The target is a MoaD/ThiS family protein from Candidatus Verstraetearchaeota.

Target sequence: MGKVTVKFYQDIRDAAGVPSVEIEIEGPTPLTFFLENLAGRFERLKPLLGSLQTERAAAIVLVNGRAPIPISSAVLVGGEEISILPMVEGG

Starting nanobody, numbered sequentially along the chain: QVQLVESGGGLVQAGGSLRLSCAASGFTGPVRIAYWYRQAPGKEREWVAAINKSGDLIEYADSVKGRFTISRDNAKNTVYLQMNSLKPEDTAVYYCYVYDYGSYWGQGTQVTVSA

The two are predicted to dock like this:
């Protein structure tokens, strides 16, 4: 059992309605399923979170400051900080 | 009144196969996310596989990838774990875990793989 801190940035924070949330996990949890659970708690984030495994991802997900490549490679064990940042469009 | 019941465990020789089932009852619909975990004596519980409601998101732990297959039957509200090419290190109690507006664990089913 462990806590995972999720921090929301910019327009993602506005959609979430809070700057951060702590979520307890019952055991090692794949990041993709952690994000699936998160989408169930934050209705306005569902489209964004559903896009993360597509070529049209609208956000960057960092685990302790690093982007997992691929996103399915990360397993959370408790104590991680997840940052969800908007994808910056290039010129 | 929510209940998860695992079945299908047993003793099998290395290289053999077993199919585990997790029957969910008392939920208002198909469970949203189901996981299989396992715990060997003296070790920490480890995640094995996960599946979402529609079955379009599935993940496996590296140690079982290619050998185990998770699936589900939403009409029966049952989740399955097909375990092929079993190894002695797969020996553990296997637990079904469901997150659906709360955390629910099954009682576990013993899988023993002999050399």
């Amino acid at each position: 059992m462990g806590k995972v801190t999720v921090k929301f940035y910019q327009d993602i924070r506005d959609a979430a309605g809070v700057p951060s949330v702590e979520i307890e996990i019952e055991g090692p949890t794949p990041l993709t399923f952690f994000l699936e659970n998160l989408a169930g708690r934050f209705e306005r984030l569902k489209p964004l979170l559903g896009s993360l495994q597509t070529e049209r991802a609208a956000a960057i997900v960092l685990v302790n400051g690093r982007a997992p490549i691929p996103i399915s490679s990360a397993v959370l064990v408790g104590g991680e900080e997840i940052s969800i940042l908007p994808m910056v469009e290039g010129g | 009144q929510v209940q998860l019941v695992e079945s299908g465990g047993g003793l099998v020789q290395a290289g053999g196969s077993l199919r585990l089932s997790c029957a969910a009852s008392g939920f208002t619909g198909p469970v949203r996310i189901a996981y299989w975990y396992r715990q060997a004596p003296g070790k920490e519980r480890e995640w094995v596989a996960a599946i979402n409601k529609s079955g379009d998101l599935i993940e496996y732990a590296d140690s079982v990838k290619g050998r185990f297959t998770i699936s589900r039957d939403n009409a029966k509200n049952t989740v399955y774990l097909q375990m092929n090419s079993l190894k002695p290190e797969d020996t553990a109690v296997y637990y079904c875990y469901v997150y659906d507006y709360g955390s629910y664990w099954g009682q576990g089913t013993q899988v023993t793989v002999s050399a």

All structures and effects described here are computed predictions, not measurements, and real binding may differ.

## Mutant 1: Y35L

Y35, in the nanobody's CDR1, packs against target F33 and hydrogen bonds to target N37, both on a helix. With leucine in its place, the modelled interaction gets stronger, and Y35L becomes the current lead.

L35 gives up both contacts and only grazes target P30, while nanobody N52 gains packing against target E36. The smaller side chain may let its neighbors settle more closely on the helix, which could outweigh the lost hydrogen bond.

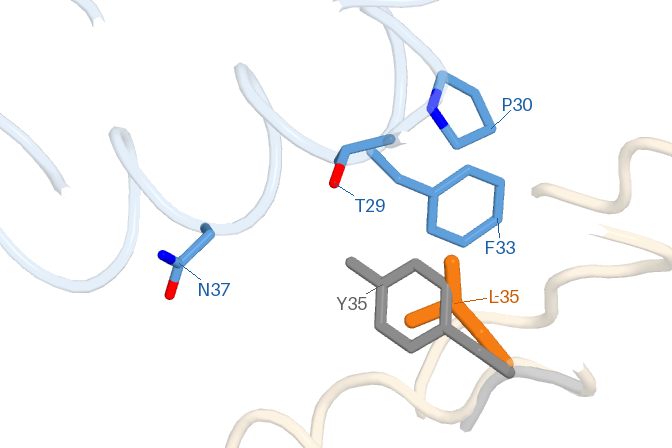
Y35L near target T29, P30, F33 and N37, with the old side chain in gray, the new one in orange and target residues in blue. These views use one predicted model apiece and draw its polar contacts as dashes; the discussion ignores those that don't recur across predictions.

## Mutant 2: I33L

Nanobody I33, also in CDR1, lies against F33, E36 and N37 on the target helix. Changing it to leucine is expected to hurt badly, so the Y35L design remains the lead.

The model no longer places the nanobody with confidence, leaving no new contacts to interpret. Leucine has the same size as isoleucine but branches farther from the backbone, which suggests that shape matters here, at least with the present neighbors.

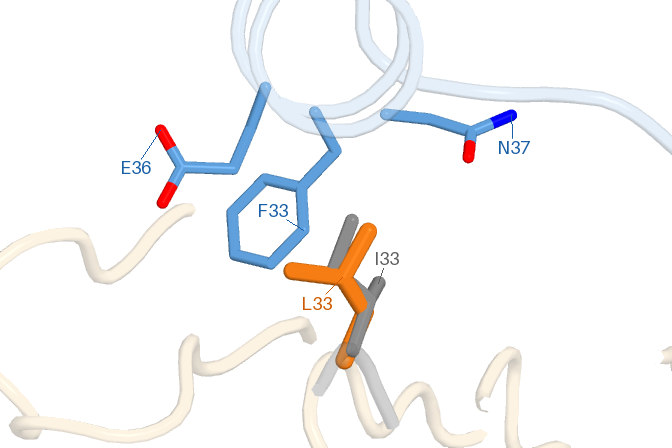
I33L beside target F33, E36 and N37.

## Mutant 3: I33V

Valine takes over the same CDR1 position, where isoleucine touches target F33, E36 and N37. This mutant is expected to be a much weaker binder and is set aside.

Its docking is also uncertain. Valine keeps the branch next to the backbone but is a carbon short, so it may not reach far enough across the helix.

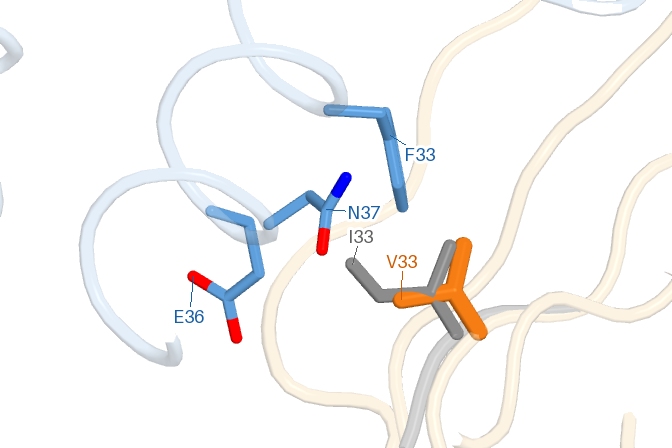
I33V with target residues F33, E36 and N37.

## Mutant 4: I58L

I58, in CDR2, makes only glancing contact with target F33. Leucine here is predicted to be harmful, and the lead keeps isoleucine.

L58 touches F33 just as lightly, while a hydrogen bond from nanobody W105 to target E26 disappears elsewhere. The local contacts do not explain the decline.

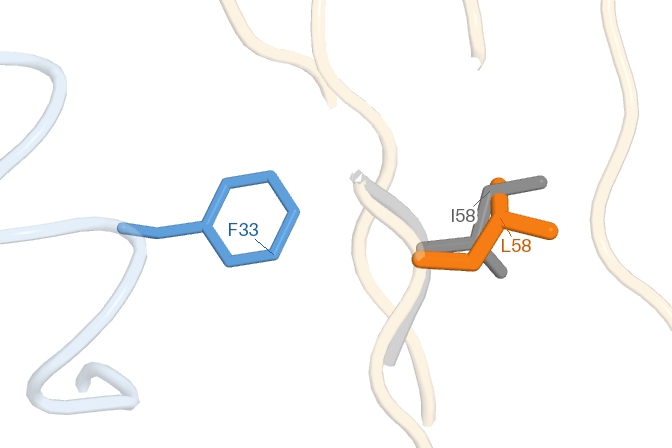
I58L and target F33.

## Mutant 5: R32N

Nanobody R32, in CDR1, hydrogen bonds to target N37. When it becomes asparagine, the modelled interaction gets far weaker, so arginine stays.

No reliable binding arrangement emerges. Asparagine can form hydrogen bonds too, but it is much shorter and uncharged, and the position may depend on arginine's reach or charge.

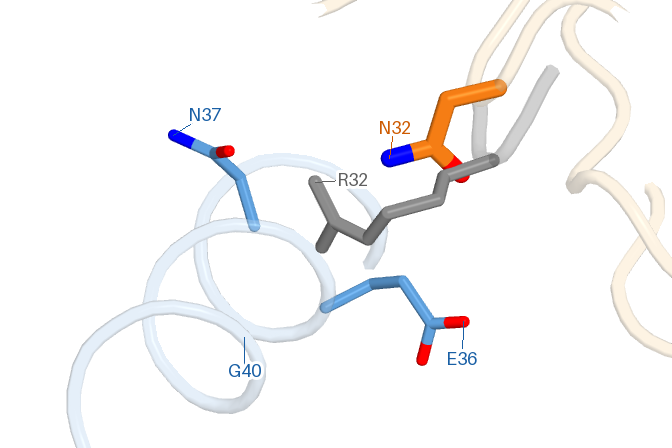
R32N near target E36, N37 and G40.

## Mutant 6: L35P

The CDR1 leucine introduced earlier, which just brushes target P30, is changed to proline. The mutation is predicted to be very harmful and is dropped.

The model cannot settle on a complex. So light a contact is unlikely to account for this. More probably, proline disturbs the beta strand that supports CDR1, since it restricts the backbone and has no amide hydrogen to donate.

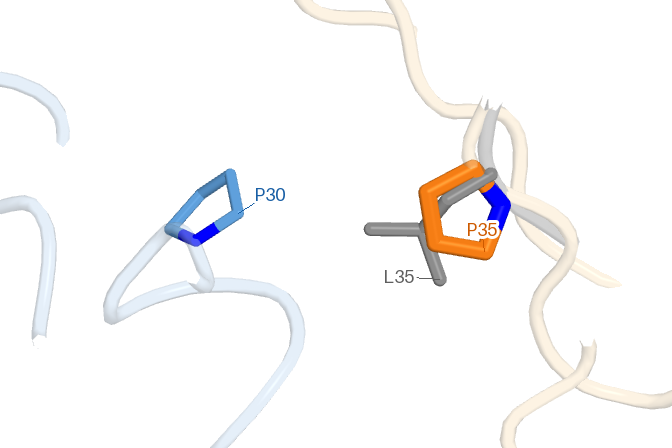
L35P next to target P30.

## Mutant 7: Y99G

Y99, in CDR3, packs against target N37. Removing its side chain with glycine is expected to hurt, and the lead is unchanged.

G99 hardly reaches N37. Nanobody R32 gains a hydrogen bond to the backbone of target E36, but nanobody N52 stops packing on that residue. Glycine both removes contact surface and makes a loop more flexible, and either could contribute.

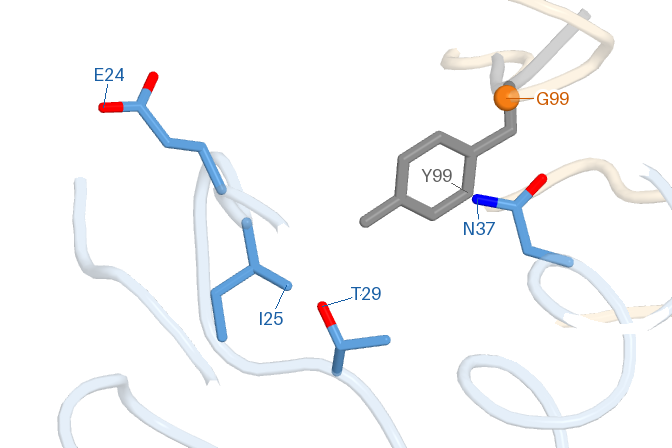
Y99G among target E24, I25, T29 and N37.

## Mutant 8: A50Y

A50, in CDR2, sets its methyl group against target F33. With tyrosine there, the nanobody is expected to be a far weaker binder, so alanine is retained.

The predicted placement becomes unreliable. If a methyl group already reaches the target's ring, there is probably no room for a second ring between the two proteins.

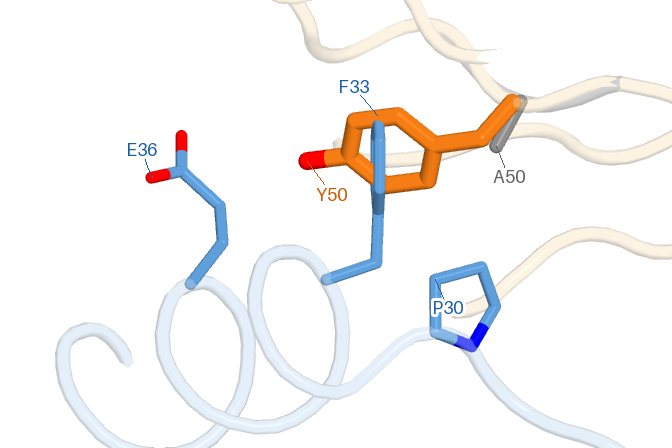
A50Y, laid onto the earlier design's pose, with target P30, F33 and E36.

## Mutant 9: N52M and Y99H

N52, in CDR2, hydrogen bonds to target E36 and packs against it, while Y99, in CDR3, rests on target N37. They become methionine and histidine, respectively. The modelled interaction gets much weaker, and neither mutation is kept.

There is no trustworthy complex to inspect. Methionine cannot reproduce the amide's hydrogen bond to a carboxylate, and histidine is smaller and more polar than tyrosine. Neither is tested alone, so the loss cannot be assigned to one of them.

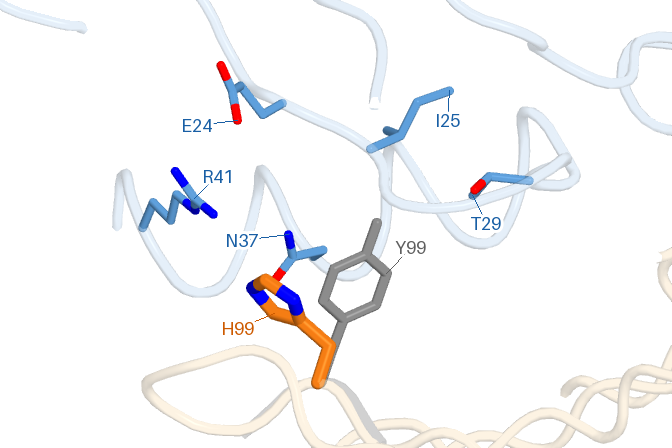
Y99H, laid onto the earlier design's pose, with target E24, I25, T29, N37 and R41.

## Mutant 10: Y99P

Proline replaces the CDR3 tyrosine that packs on target N37. The change is predicted to be harmless but brings no clear gain, so the Y35L design is still the current lead.

P99 makes little contact with N37, and the hydrogen bond between nanobody W105 and target E26 is lost. Evidently neither that bond nor the tyrosine ring is essential in the model. Proline may fare better than glycine because it stiffens the loop and retains some nonpolar bulk.

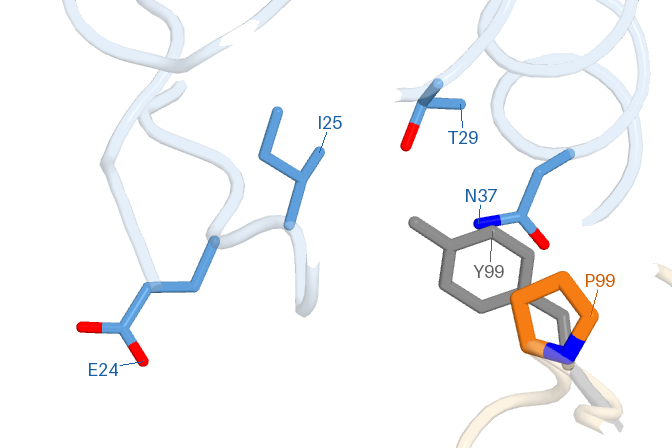
Y99P near target E24, I25, T29 and N37.

## Mutant 11: A50I

The CDR2 alanine facing target F33 is changed to isoleucine. This is expected to hurt severely, and the mutant is not carried forward.

As with tyrosine, the model finds no convincing way to dock it. An aromatic and an aliphatic replacement giving the same result suggests that the problem is size.

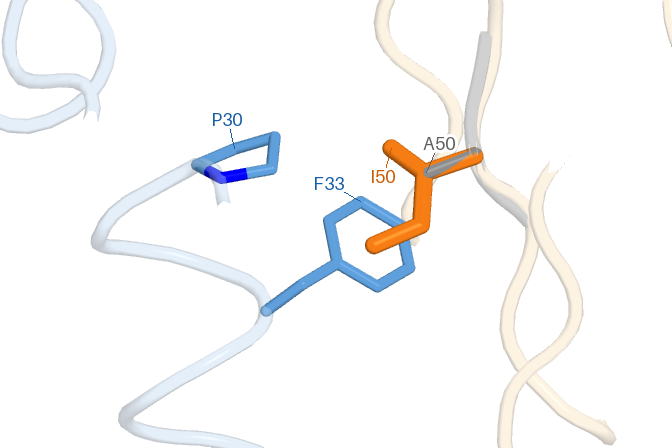
A50I, laid onto the earlier design's pose, beside target P30 and F33.

## Mutant 12: I33Y and Y97K

Tyrosine replaces nanobody I33, which touches target F33, E36 and N37. Lysine replaces Y97, a CDR3 residue that packs on E26 in a target loop. The pair is predicted to be very harmful, and the lead stands.

The binding mode is left unresolved. Tyrosine may crowd the helix, and any attraction between lysine and E26 is not enough to offset the loss. The separate effects of the two mutations are unknown.

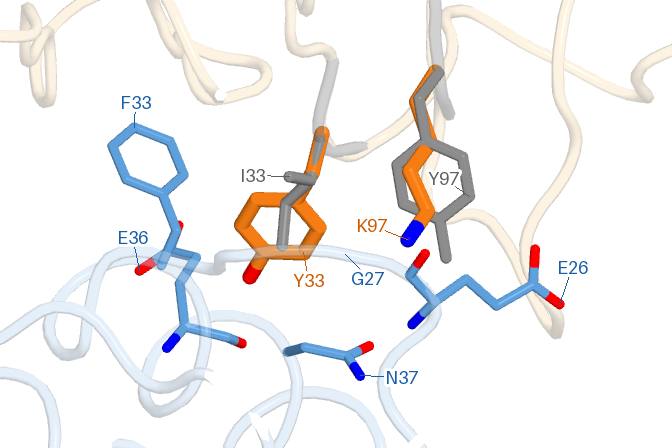
I33Y and Y97K, laid onto the earlier design's pose, with target E26, G27, F33, E36 and N37.

## Mutant 13: L57S

L57, in CDR2, covers T32 and F33 on the target helix. The serine mutant is expected to be a much weaker binder, so leucine stays.

The model loses confidence in where the nanobody sits. Serine is probably too short to cover these two residues.

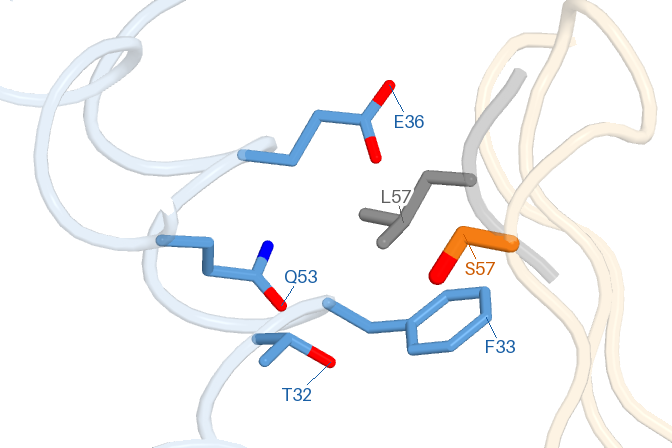
L57S near target T32, F33, E36 and Q53.

## Mutant 14: L57I

The same CDR2 leucine, packed against target T32 and F33, becomes isoleucine. The modelled interaction weakens sharply, and the lead does not change.

Again the docking is unreliable. Size and hydrophobicity are preserved, so the likely difficulty is that a branch next to the backbone puts the bulk in the wrong place.

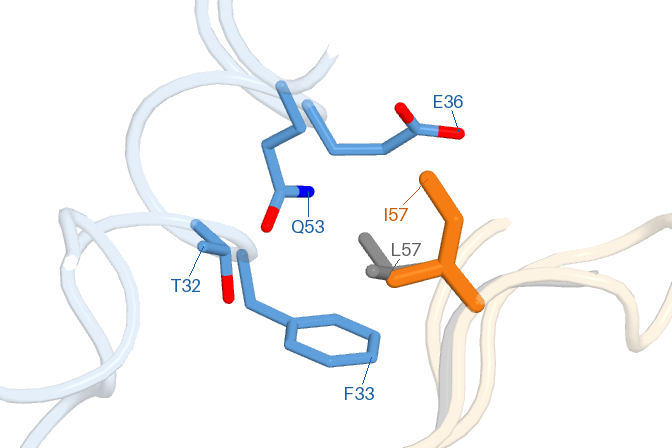
L57I, laid onto the earlier design's pose, with target T32, F33, E36 and Q53.

## Mutant 15: I33L and Y97M

Nanobody I33, against target F33, E36 and N37, becomes leucine, and nanobody Y97, against target E26, becomes methionine. Together they are predicted to be helpful. The new lead carries Y35L, I33L and Y97M.

Both new residues keep their predecessors' partners. Nanobody R45 gains a hydrogen bond to the backbone of target E26, and nanobody E59 gains packing on target P30. Nanobody N52 shifts its packing from target E36 to F33, and nanobody R32 loses its hydrogen bond to target N37.

Since I33L alone is predicted to be very harmful, its effect depends on position 97. Flexible methionine may let the nanobody shift enough to accommodate leucine. Y97M is not tested alone, so it is unclear whether the leucine contributes or is merely tolerated.

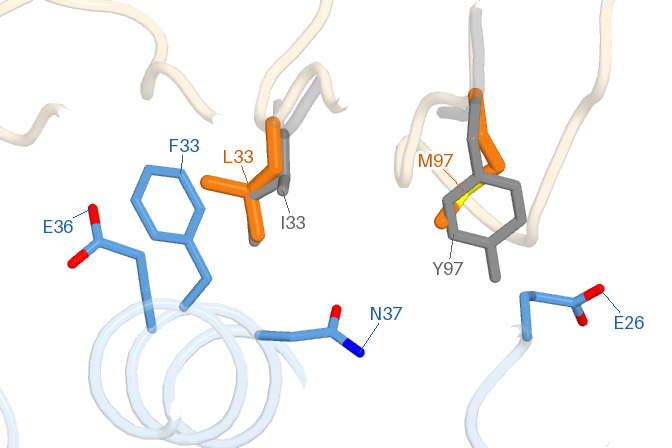
I33L and Y97M with target E26, F33, E36 and N37.

## Mutant 16: Y99L

In the current lead, Y99 of CDR3 packs against both E26 and N37 of the target. Leucine here is expected to help, and Y99L joins the lead.

L99 keeps only the N37 contact, but nearby nanobody Y101 now hydrogen bonds to N37 through its backbone and packs against target G40 and R41. The contacts just gained by R45, N52 and E59 are lost. A compact nonpolar side chain may support CDR3 while letting it lie farther along the helix, where glycine's lack of a side chain leaves room for the Y101 ring.

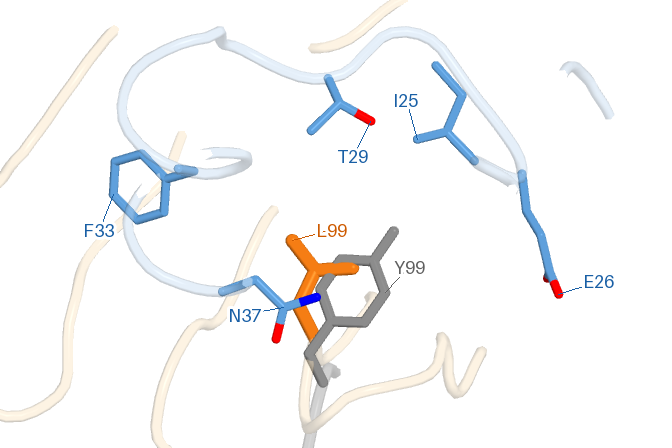
Y99L among target I25, E26, T29, F33 and N37.

## Mutant 17: L57W

Tryptophan replaces the CDR2 leucine lying over target T32 and F33. The mutation is predicted to be highly harmful and is discarded.

No dependable complex is modelled. The fused rings are probably too large for a site that already appears sensitive to shape.

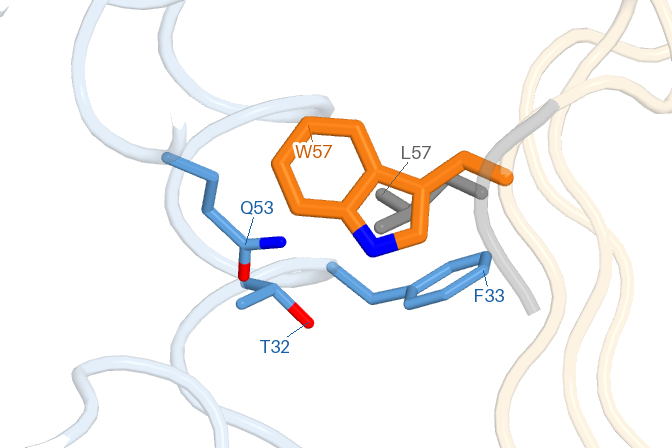
L57W beside target T32, F33 and Q53.

## Mutant 18: L57H

Nanobody L57, in contact with target T32 and F33, is changed to histidine. The modelled interaction stays about the same, and the lead keeps leucine.

H57 preserves both packing contacts and adds hydrogen bonds to target T32, E36 and Q53. Like leucine, histidine is medium-sized and branches one carbon farther out than isoleucine, which may explain why it fits. The new bonds may only repay the cost of removing water from polar groups.

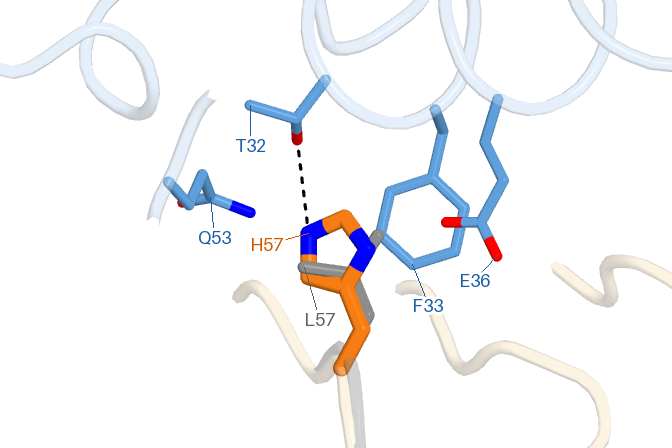
L57H with target T32, F33, E36 and Q53.

## What the predictions favor

The best design is mutant 16, carrying I33L, Y35L, Y97M and Y99L. It has a confidently modelled interface and is expected to be a much stronger binder than the starting nanobody.

Final sequence: QVQLVESGGGLVQAGGSLRLSCAASGFTGPVRLALWYRQAPGKEREWVAAINKSGDLIEYADSVKGRFTISRDNAKNTVYLQMNSLKPEDTAVYYCMVLDYGSYWGQGTQVTVSA

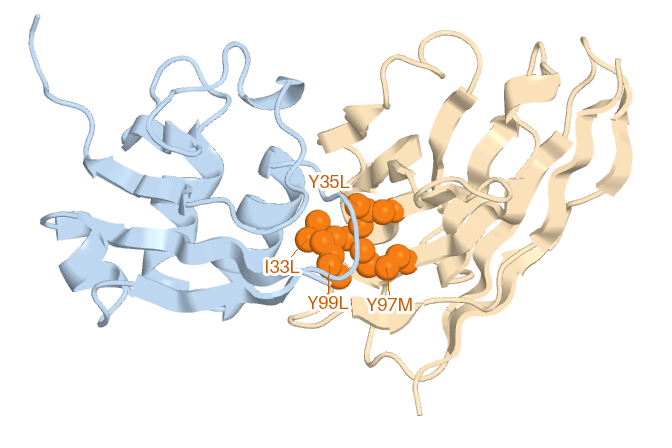
The whole final complex, with the target in pale blue, the nanobody in pale orange and side chains that differ from the start as orange spheres.

The predictions favor close, well-shaped packing around target F33, supplied by nanobody L33, A50, L57 and E59, the last of which also hydrogen bonds to target T32. Position 50 appears to need a very small side chain. Position 57 suits leucine or histidine. Position 33 takes isoleucine alongside Y97, or leucine alongside M97, so these positions are best considered together. At position 35, leucine is preferred to tyrosine.

Farther along the helix, target N37 is met by nanobody R32, whose hydrogen bond is present again in the final model, and by L33, L99 and the Y101 backbone. The long arginine and a compact nonpolar residue at 99 are favored, with the Y101 ring covering target G40 and R41.

The target's loops are held mainly by framework aromatics. Nanobody Y37 packs on target G27 and P28 and hydrogen bonds to the P28 backbone, W47 covers target P28, P30 and V75, and W105 joins S103 at target E26. These nanobody positions are never mutated, so their preferences are untested.

The predictions argue against bulk at 50, against serine, isoleucine or tryptophan at 57, and against shortening R32 or I33. They also disfavor proline at 35, leucine at 58 and glycine at 99. Added hydrogen bonds do not guarantee a predicted gain on this target, where side-chain size and shape appear to matter more.